This site on a peroxiredoxin from an unclassified Chloroflexota bacterium poses a problem of mixed charge. Acidic and basic side chains lie close together on its helices, beside a largely uncharged loop and strand, so a binder's charged group can meet a partner and a repelling neighbor at once.

Target sequence: MPTKGTVSLKSGALRQAATSWKERTEGTGAEGATSPEELLAAAHASCFSMALSARVAKAGAPATKLEVSAKVTFGPLPGGGNGVSSSALSVRASAPGLTAEKLRELAEDAAKNCPLSKALEGNVAISVQSALV

Starting antibody Fv: VH: QVQLVQSGAEVKKPGASVKVSCKASGYTFTFYYMEWVRQAPRQGLEWMGEINLATGATRLNQKFKDRVTMTRDTSTSTVYMELSSLRSEDTAVYYCARLAPGIGMNYWGQGTLVTVSS VL: DIVMTQTPLSLSVTPGQPASISCRSSQSLVYDGGISRLYWYLHKPGQPPQLLIYEASNRFSGVPDRFSGSGSGTDFTLKISRVEAEDVGVYYCMQNGPGSATFGGGTKVEIK

Computed backbone of the complex, before any changes:
Amino acid sequence: MPTKGTVSLKSGALRQAATSWKERTEGTGAEGATSPEELLAAAHASCFSMALSARVAKAGAPATKLEVSAKVTFGPLPGGGNGVSSSALSVRASAPGLTAEKLRELAEDAAKNCPLSKALEGNVAISVQSALV
Amino acid sequence: QVQLVQSGAEVKKPGASVKVSCKASGYTFTFYYMEWVRQAPRQGLEWMGEINLATGATRLNQKFKDRVTMTRDTSTSTVYMELSSLRSEDTAVYYCARLAPGIGMNYWGQGTLVTVSS
Amino acid sequence: DIVMTQTPLSLSVTPGQPASISCRSSQSLVYDGGISRLYWYLHKPGQPPQLLIYEASNRFSGVPDRFSGSGSGTDFTLKISRVEAEDVGVYYCMQNGPGSATFGGGTKVEIK
Repeated sequence: MPTKGTVSLKSGALRQAATSWKERTEGTGAEGATSPEELLAAAHASCFSMALSARVAKAGAPATKLEVSAKVTFGPLPGGGNGVSSSALSVRASAPGLTAEKLRELAEDAAKNCPLSKALEGNVAISVQSALV
Repeated sequence: QVQLVQSGAEVKKPGASVKVSCKASGYTFTFYYMEWVRQAPRQGLEWMGEINLATGATRLNQKFKDRVTMTRDTSTSTVYMELSSLRSEDTAVYYCARLAPGIGMNYWGQGTLVTVSS
Repeated sequence: DIVMTQTPLSLSVTPGQPASISCRSSQSLVYDGGISRLYWYLHKPGQPPQLLIYEASNRFSGVPDRFSGSGSGTDFTLKISRVEAEDVGVYYCMQNGPGSATFGGGTKVEIK
């Protein structure tokens, strides 16, 4: 039974990270391992961050900083079995000239329409919270 | 099999409110968005707004934002659109449509005629 | 709001002949990955609207290949290579950006 493995990117941008089936099903982060749902969360947060950055710049208020995180839920599915059922995005934005309402509008659109969100559509409930800082 | 079934036709007087329902079946309700679109007689299609069915967050057409409320009940897989302070120009067929963001509004309800008259 | 302008307002077509409908937006519709968020819908009498083309040029499942969409940015075209009786109805372009979504004014297609 495989209990450990490693992943890396061709570009070298992600150093090798250990993966563990046991940590995925029984816990997270023990011994410094990541999980498939954490890697998916990182990808979704990254995709969302780039999509939001482009939108705020297009609105005339380029962000000076976007702090983005995502929490991906792995567990029981509505139709049975286990899988990814949700991804909850969170952003704290520094963007001079942007109102909180405009940020919410753009963040909701980015969460709905970024490429990774489109890959998840129909299978994952997506949410986003946004705040100006 | 995806179905969106809307509530029946309504006749209202000016100043009243109307609440149109849209019951969804055949898919996981909270994985999608719901749009509301209307068409007045001899007019084009007009987008009214959208609701994220997982969160209840809405995006509303500014023309209607003070008069329209969109809600959903996840336990019954039903979306509601309420339009208040009705005027004769609100006479229209009102549609719900499920949005798949990568594709568009690919499933539509049958439409609900709302007639506003004295 | 982004204004969507369709031309012509109506089109009378001999069966089997081509038709072309133009849609122009007041702002660029380009978003993620260079993709234009422009959609075409057909509203036939007595039916709800139906999706034809998404993201400017992708044909929705089940839509005949005589329908094609093209364009990017602000200028878009829907073409029907050979109009058939079942193609009668009103065609709408639509943008679905972060603010209000908006439809064009519609183009009525009929058989002469």

All structures and outcomes here are computed, and none is confirmed by experiment. Numbering is sequential along each chain rather than by an antibody scheme, and residues without a chain label belong to the target. Each variant is built on and compared with the reference, the best design so far.

The first variant combines heavy-chain E50Y with light-chain D32F/P98K. The two original acids form salt bridges with Lys112 and Arg55 respectively, and the proline rests on Leu106 and Asp109. Computed binding is far weaker. No reliable pose emerges, plausibly because two charge pairs disappear together.

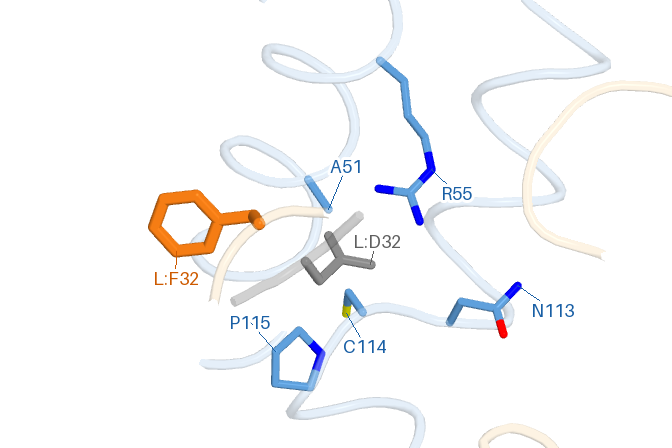
Light-chain D32F is overlaid on the reference pose near Arg55 and Pro115, with the old side chain gray, the new one orange and target residues blue. Dashes in these pictures mark polar contacts in a single prediction; the text goes by what most predictions agree on, which may be fewer bonds.

Light-chain G97S/G99D replaces two CDR-L3 glycines that graze Asp109 and Glu105. After these changes, predicted affinity is much lower. The complex cannot be placed confidently, though repulsion between the new aspartate and Glu105 is a reasonable suspect.

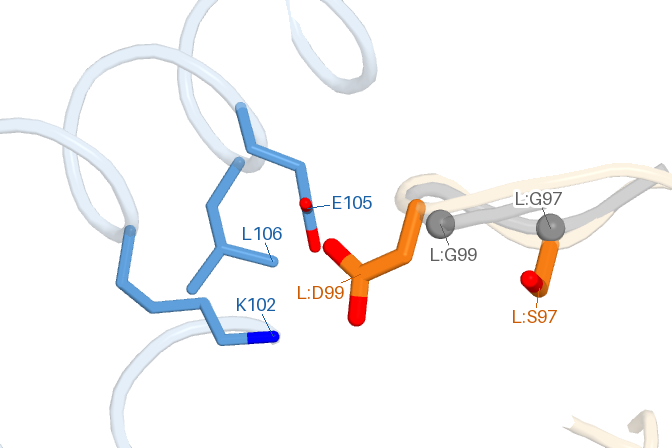
Light-chain G97S/G99D is overlaid on the reference pose near Lys102, Glu105 and Leu106.

Heavy-chain P101W/G102P alters a CDR-H3 proline lying against Lys112 and Glu121 and a glycine whose backbone hydrogen-bonds to Glu121, while light-chain G97K/P98M alters two neighbors of Asp109. For this set, modelled binding is far lower. The pose is uncertain, but proline lacks a backbone NH and could disrupt the bond to Glu121.

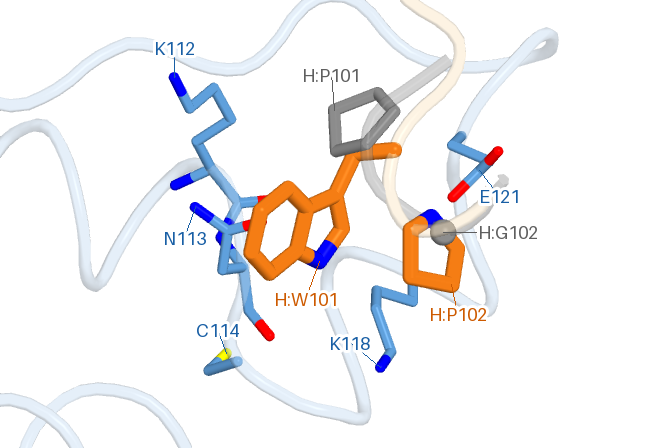
Heavy-chain P101W/G102P is overlaid on the reference pose near Lys112, Lys118 and Glu121.

Light-chain S28T/P98V replaces a serine whose backbone bonds to Lys58 and the proline on Leu106 and Asp109. The computed result is weaker binding. Valine keeps the proline's partners and adds Glu105, but threonine only brushes Lys58, so the lost hydrogen bond or a looser CDR-L3 may be responsible.

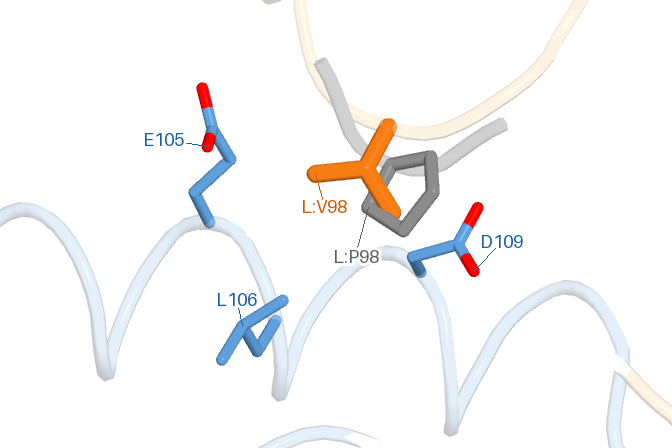
Light-chain P98V is shown with Glu105, Leu106 and Asp109.

Heavy-chain A54L/A57Y enlarges two CDR-H2 alanines, the first against Ala125 and the second just reaching Arg104 and Glu108. Afterward, predicted affinity is higher, and this becomes the reference. Leucine stays on Ala125, while tyrosine lies against Arg104 and Glu108. The added surface probably outweighs a lost hydrogen bond from heavy-chain Asn52 to the Ile126 backbone.

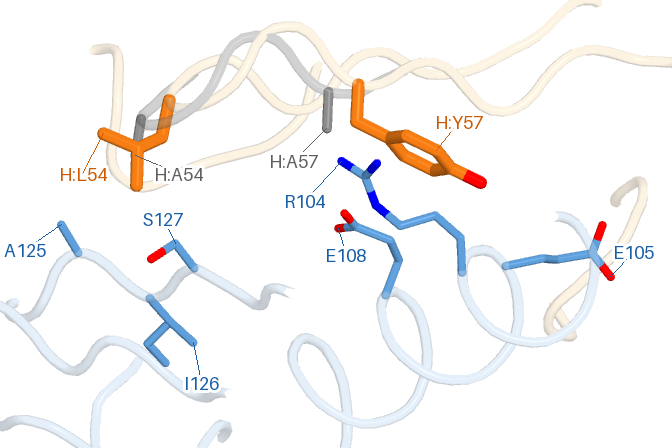
Heavy-chain A54L/A57Y is shown with Arg104, Glu108 and Ala125.

Heavy-chain Y33Q removes a ring from Lys112, and light-chain R37N removes an arginine that pairs with Asp109, touches Asn113 and sits near Arg55. For this pair, expected binding is much lower. No dependable pose remains, suggesting that the lost contacts matter more than any relief of repulsion from Arg55.

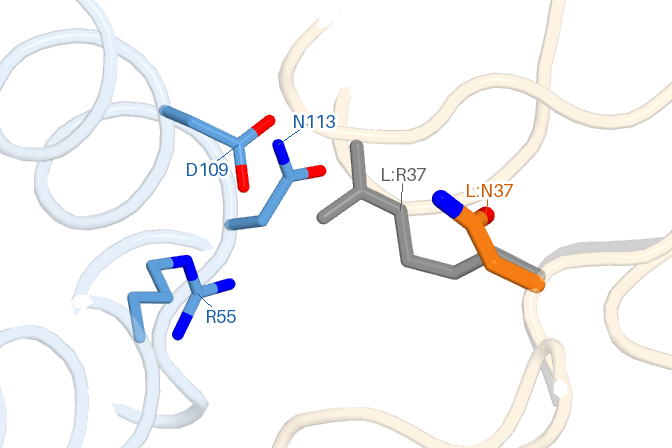
Light-chain R37N is overlaid on the reference pose near Arg55, Asp109 and Asn113.

In heavy-chain F31T/Y32H/Y57D/G102D, the outgoing phenylalanine covers Pro78 and Gly122 through Ala125, and heavy-chain Tyr57 covers Arg104 and Glu108. The other two make only glancing contacts. Binding is computed to weaken. Histidine bonds to Glu121 and heavy-chain Asp102 meets Lys118, but threonine retains only Gly122 and heavy-chain Asp57 faces Glu108. Lost packing and like charges probably dominate.

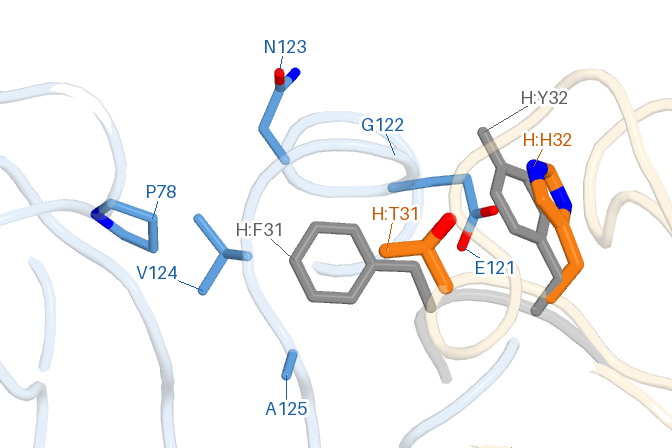
Heavy-chain F31T/Y32H is shown with Pro78 and Glu121 through Ala125.

Heavy-chain F31H/P101R with light-chain G97S replaces that same phenylalanine, the proline on Lys112 and Glu121, and the glycine near Asp109. Predicted affinity rises, and all three changes carry forward. Histidine trades Pro78 for a hydrogen bond to the Gly122 backbone. Arginine pairs with Glu121, bonds to the Lys112 backbone and lies along Ser117, Lys118 and Ile126. Serine makes no lasting contact, so the heavy-chain changes are the likelier contributors, although neither is isolated.

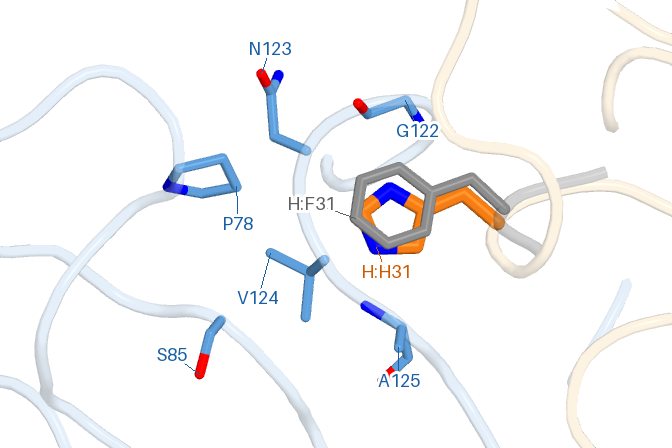
Heavy-chain F31H is shown with Pro78 and Gly122 through Ala125.

Heavy-chain T55S trims a threonine skimming Ser127, and light-chain G99S replaces a glycine whose backbone now bonds to Glu105. For these changes, modelled binding is about steady, and the reference stays. Both serines touch the target only lightly, which suggests that the Glu105 bond is dispensable.

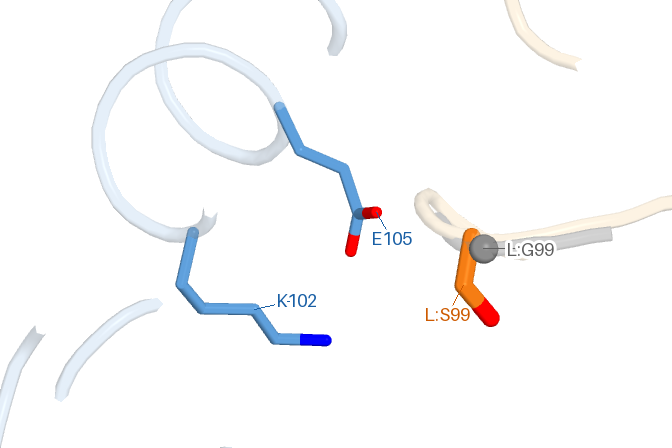
Light-chain G99S is shown with Lys102 and Glu105.

Heavy-chain E50D shortens the acid paired with Lys112, while light-chain Y31H/P98V replaces a tyrosine against Arg55 and Lys58 and the proline on Leu106 and Asp109. Computed binding is weaker. The salt bridge survives, but histidine loses contact, valine exchanges Leu106 for Glu105, and light-chain backbone bonds to Lys58 and Glu105 vanish. A loosened light chain is the likely cost.

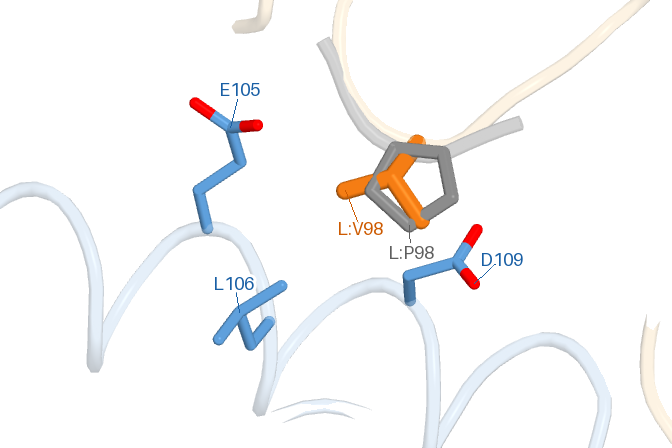
Light-chain P98V appears beside Glu105, Leu106 and Asp109.

Heavy-chain L99S takes a leucine off Lys112, accompanied by light-chain G99S at the Glu105 contact. Afterward, predicted affinity is about the same, so neither is kept. The heavy-chain serine scarcely reaches Lys112, but heavy-chain Glu35 now pairs with that lysine, perhaps offsetting lost packing and lost hydrogen bonds to Glu108.

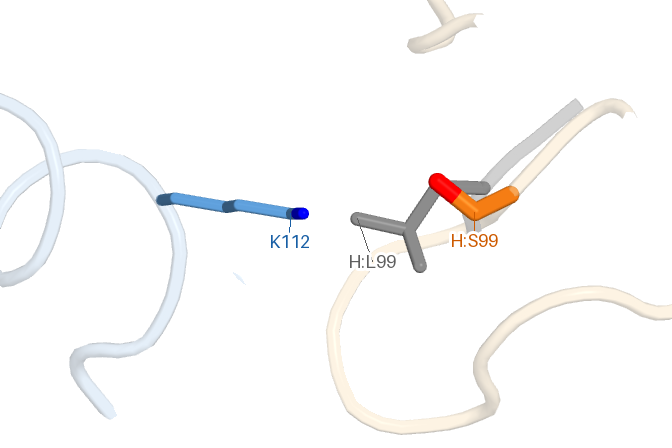
Heavy-chain L99S is shown with Lys112.

Heavy-chain G104A, at a position without stable target contact, joins light-chain G99S beside Glu105. Expected binding holds roughly steady, leaving the reference in place. Alanine finds no partner, and hydrogen bonds to Glu105 and Glu108 drop out, apparently at little cost.

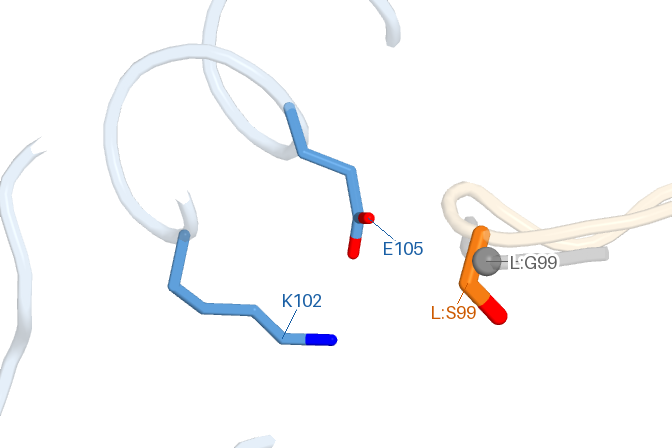
Light-chain G99S appears beside Lys102 and Glu105.

Heavy-chain T55S/L99S with light-chain N96D/G99S revisits the residues near Ser127, Lys112 and Glu105, and also replaces an asparagine grazing Asp109 and Lys112. Computed binding is tighter, making this the reference. The new side chains make only slight contacts, and heavy-chain Glu35 again pairs with Lys112. The aspartate may add attraction to that lysine, since the serines are neutral in earlier pairings, but it is not tested alone.

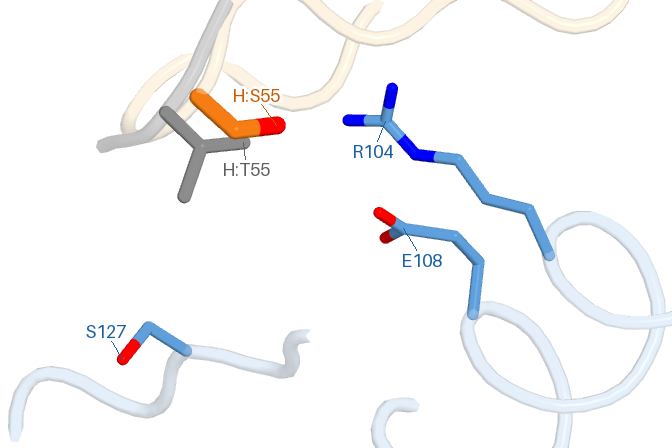
Heavy-chain T55S is shown with Arg104, Glu108 and Ser127.

Heavy-chain E50T/Y57L replaces a salt-bridge partner of Lys112 and the ring on Arg104 and Glu108. After these changes, predicted affinity falls sharply. With no trustworthy pose, the missing charge and the missing aromatic surface are both possible causes.

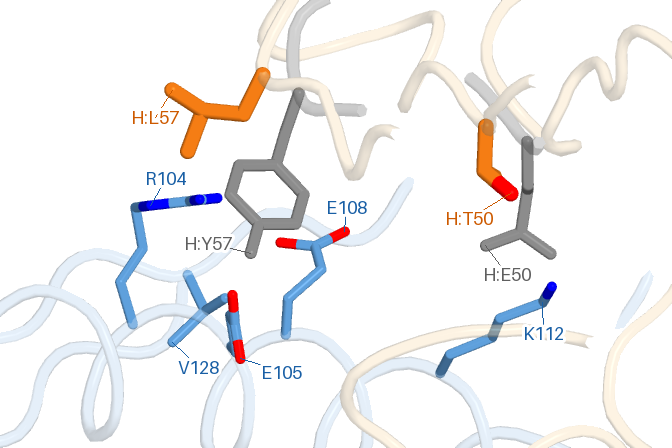
Heavy-chain E50T/Y57L is overlaid on the reference pose near Arg104, Glu108 and Lys112.

Heavy-chain Y57F/R101H alters that ring and the arginine paired with Glu121, while light-chain D96W replaces the acid near Lys112. For this combination, modelled binding is far lower. The pose is unresolved, but histidine lacks arginine's reach and dependable charge, and tryptophan may crowd the lysine.

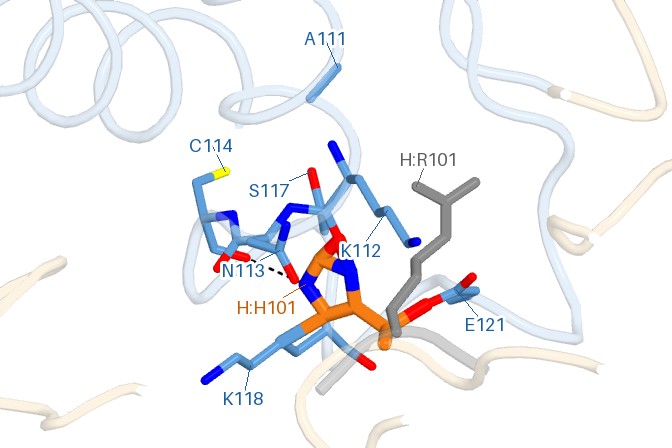
Heavy-chain R101H is overlaid on the reference pose near Ala111, Lys112 and Glu121.

Light-chain I35L/P98F changes an isoleucine brushing Lys118 and the proline on Leu106 and Asp109. The prediction is much weaker binding. Both new residues keep the old partners, and although heavy-chain contacts with Glu108 and Ser127 lapse, the contacts do not explain so large a drop.

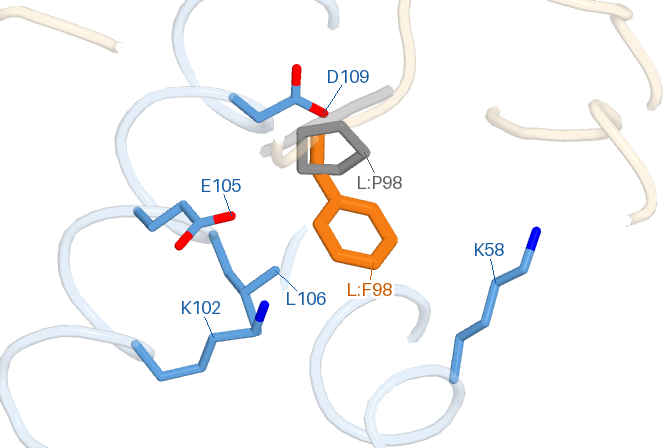
Light-chain P98F is shown with Glu105, Leu106 and Asp109.

Heavy-chain Y33D/E50S/Y57R replaces a ring and an acid at Lys112, plus the ring on Arg104 and Glu108. Afterward, expected affinity is far lower. Aspartate pairs with Lys112, serine loses contact, and arginine pairs with Glu108 while approaching the like-charged Arg104. The new salt bridges apparently cannot replace what is removed.

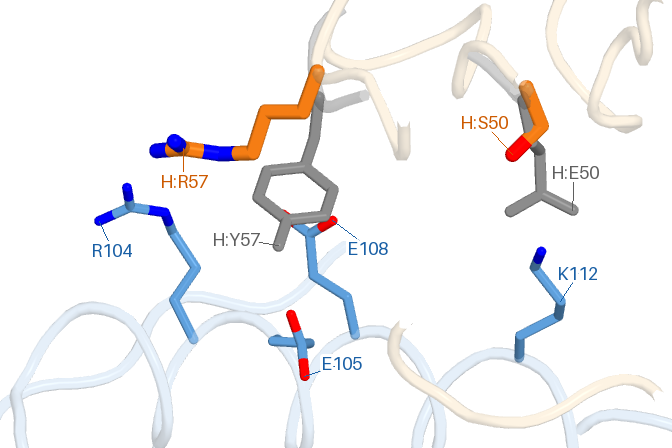
Heavy-chain E50S/Y57R is shown with Arg104, Glu108 and Lys112.

The best design overall carries heavy-chain F31H/A54L/T55S/A57Y/L99S/P101R and light-chain N96D/G97S/G99S. It has a confidently modelled interface and is predicted to bind far more tightly than the start.

Final sequence: VH: QVQLVQSGAEVKKPGASVKVSCKASGYTFTHYYMEWVRQAPRQGLEWMGEINLLSGYTRLNQKFKDRVTMTRDTSTSTVYMELSSLRSEDTAVYYCARSARGIGMNYWGQGTLVTVSS VL: DIVMTQTPLSLSVTPGQPASISCRSSQSLVYDGGISRLYWYLHKPGQPPQLLIYEASNRFSGVPDRFSGSGSGTDFTLKISRVEAEDVGVYYCMQDSPSSATFGGGTKVEIK

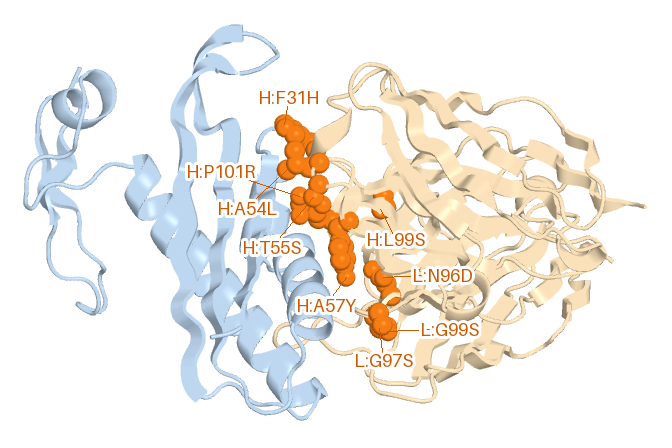
The final complex shows the target in pale blue and the binder in pale orange, with side chains that differ from the start as orange spheres.

The predictions favor a binder that surrounds Lys112 with acids and an aromatic ring, here heavy-chain Glu35, Glu50 and Tyr33, with light-chain Asp96 nearby. They also favor a long cation reaching Glu121 (heavy-chain Arg101), an uncharged aromatic across Arg104 and Glu108 (heavy-chain Tyr57), a ring on the Gly122 loop (heavy-chain His31) and an aliphatic group on Ala125 (heavy-chain Leu54), though each is supported only in combination. Light-chain Asp32, Arg37 and Glu55 supply opposite charges for Arg55, Asp109 and Lys118.

Small residues are tolerated at heavy-chain positions 55, 99 and 104 and at light-chain position 99, where serine appears safer than aspartate. Every variant that replaces heavy-chain Tyr33, Glu50 or Tyr57, or light-chain Pro98, is predicted to bind less well, always alongside other changes. The predictions thus argue against stripping ring packing, removing established salt bridges, or placing a charge where the target offers a like charge close by.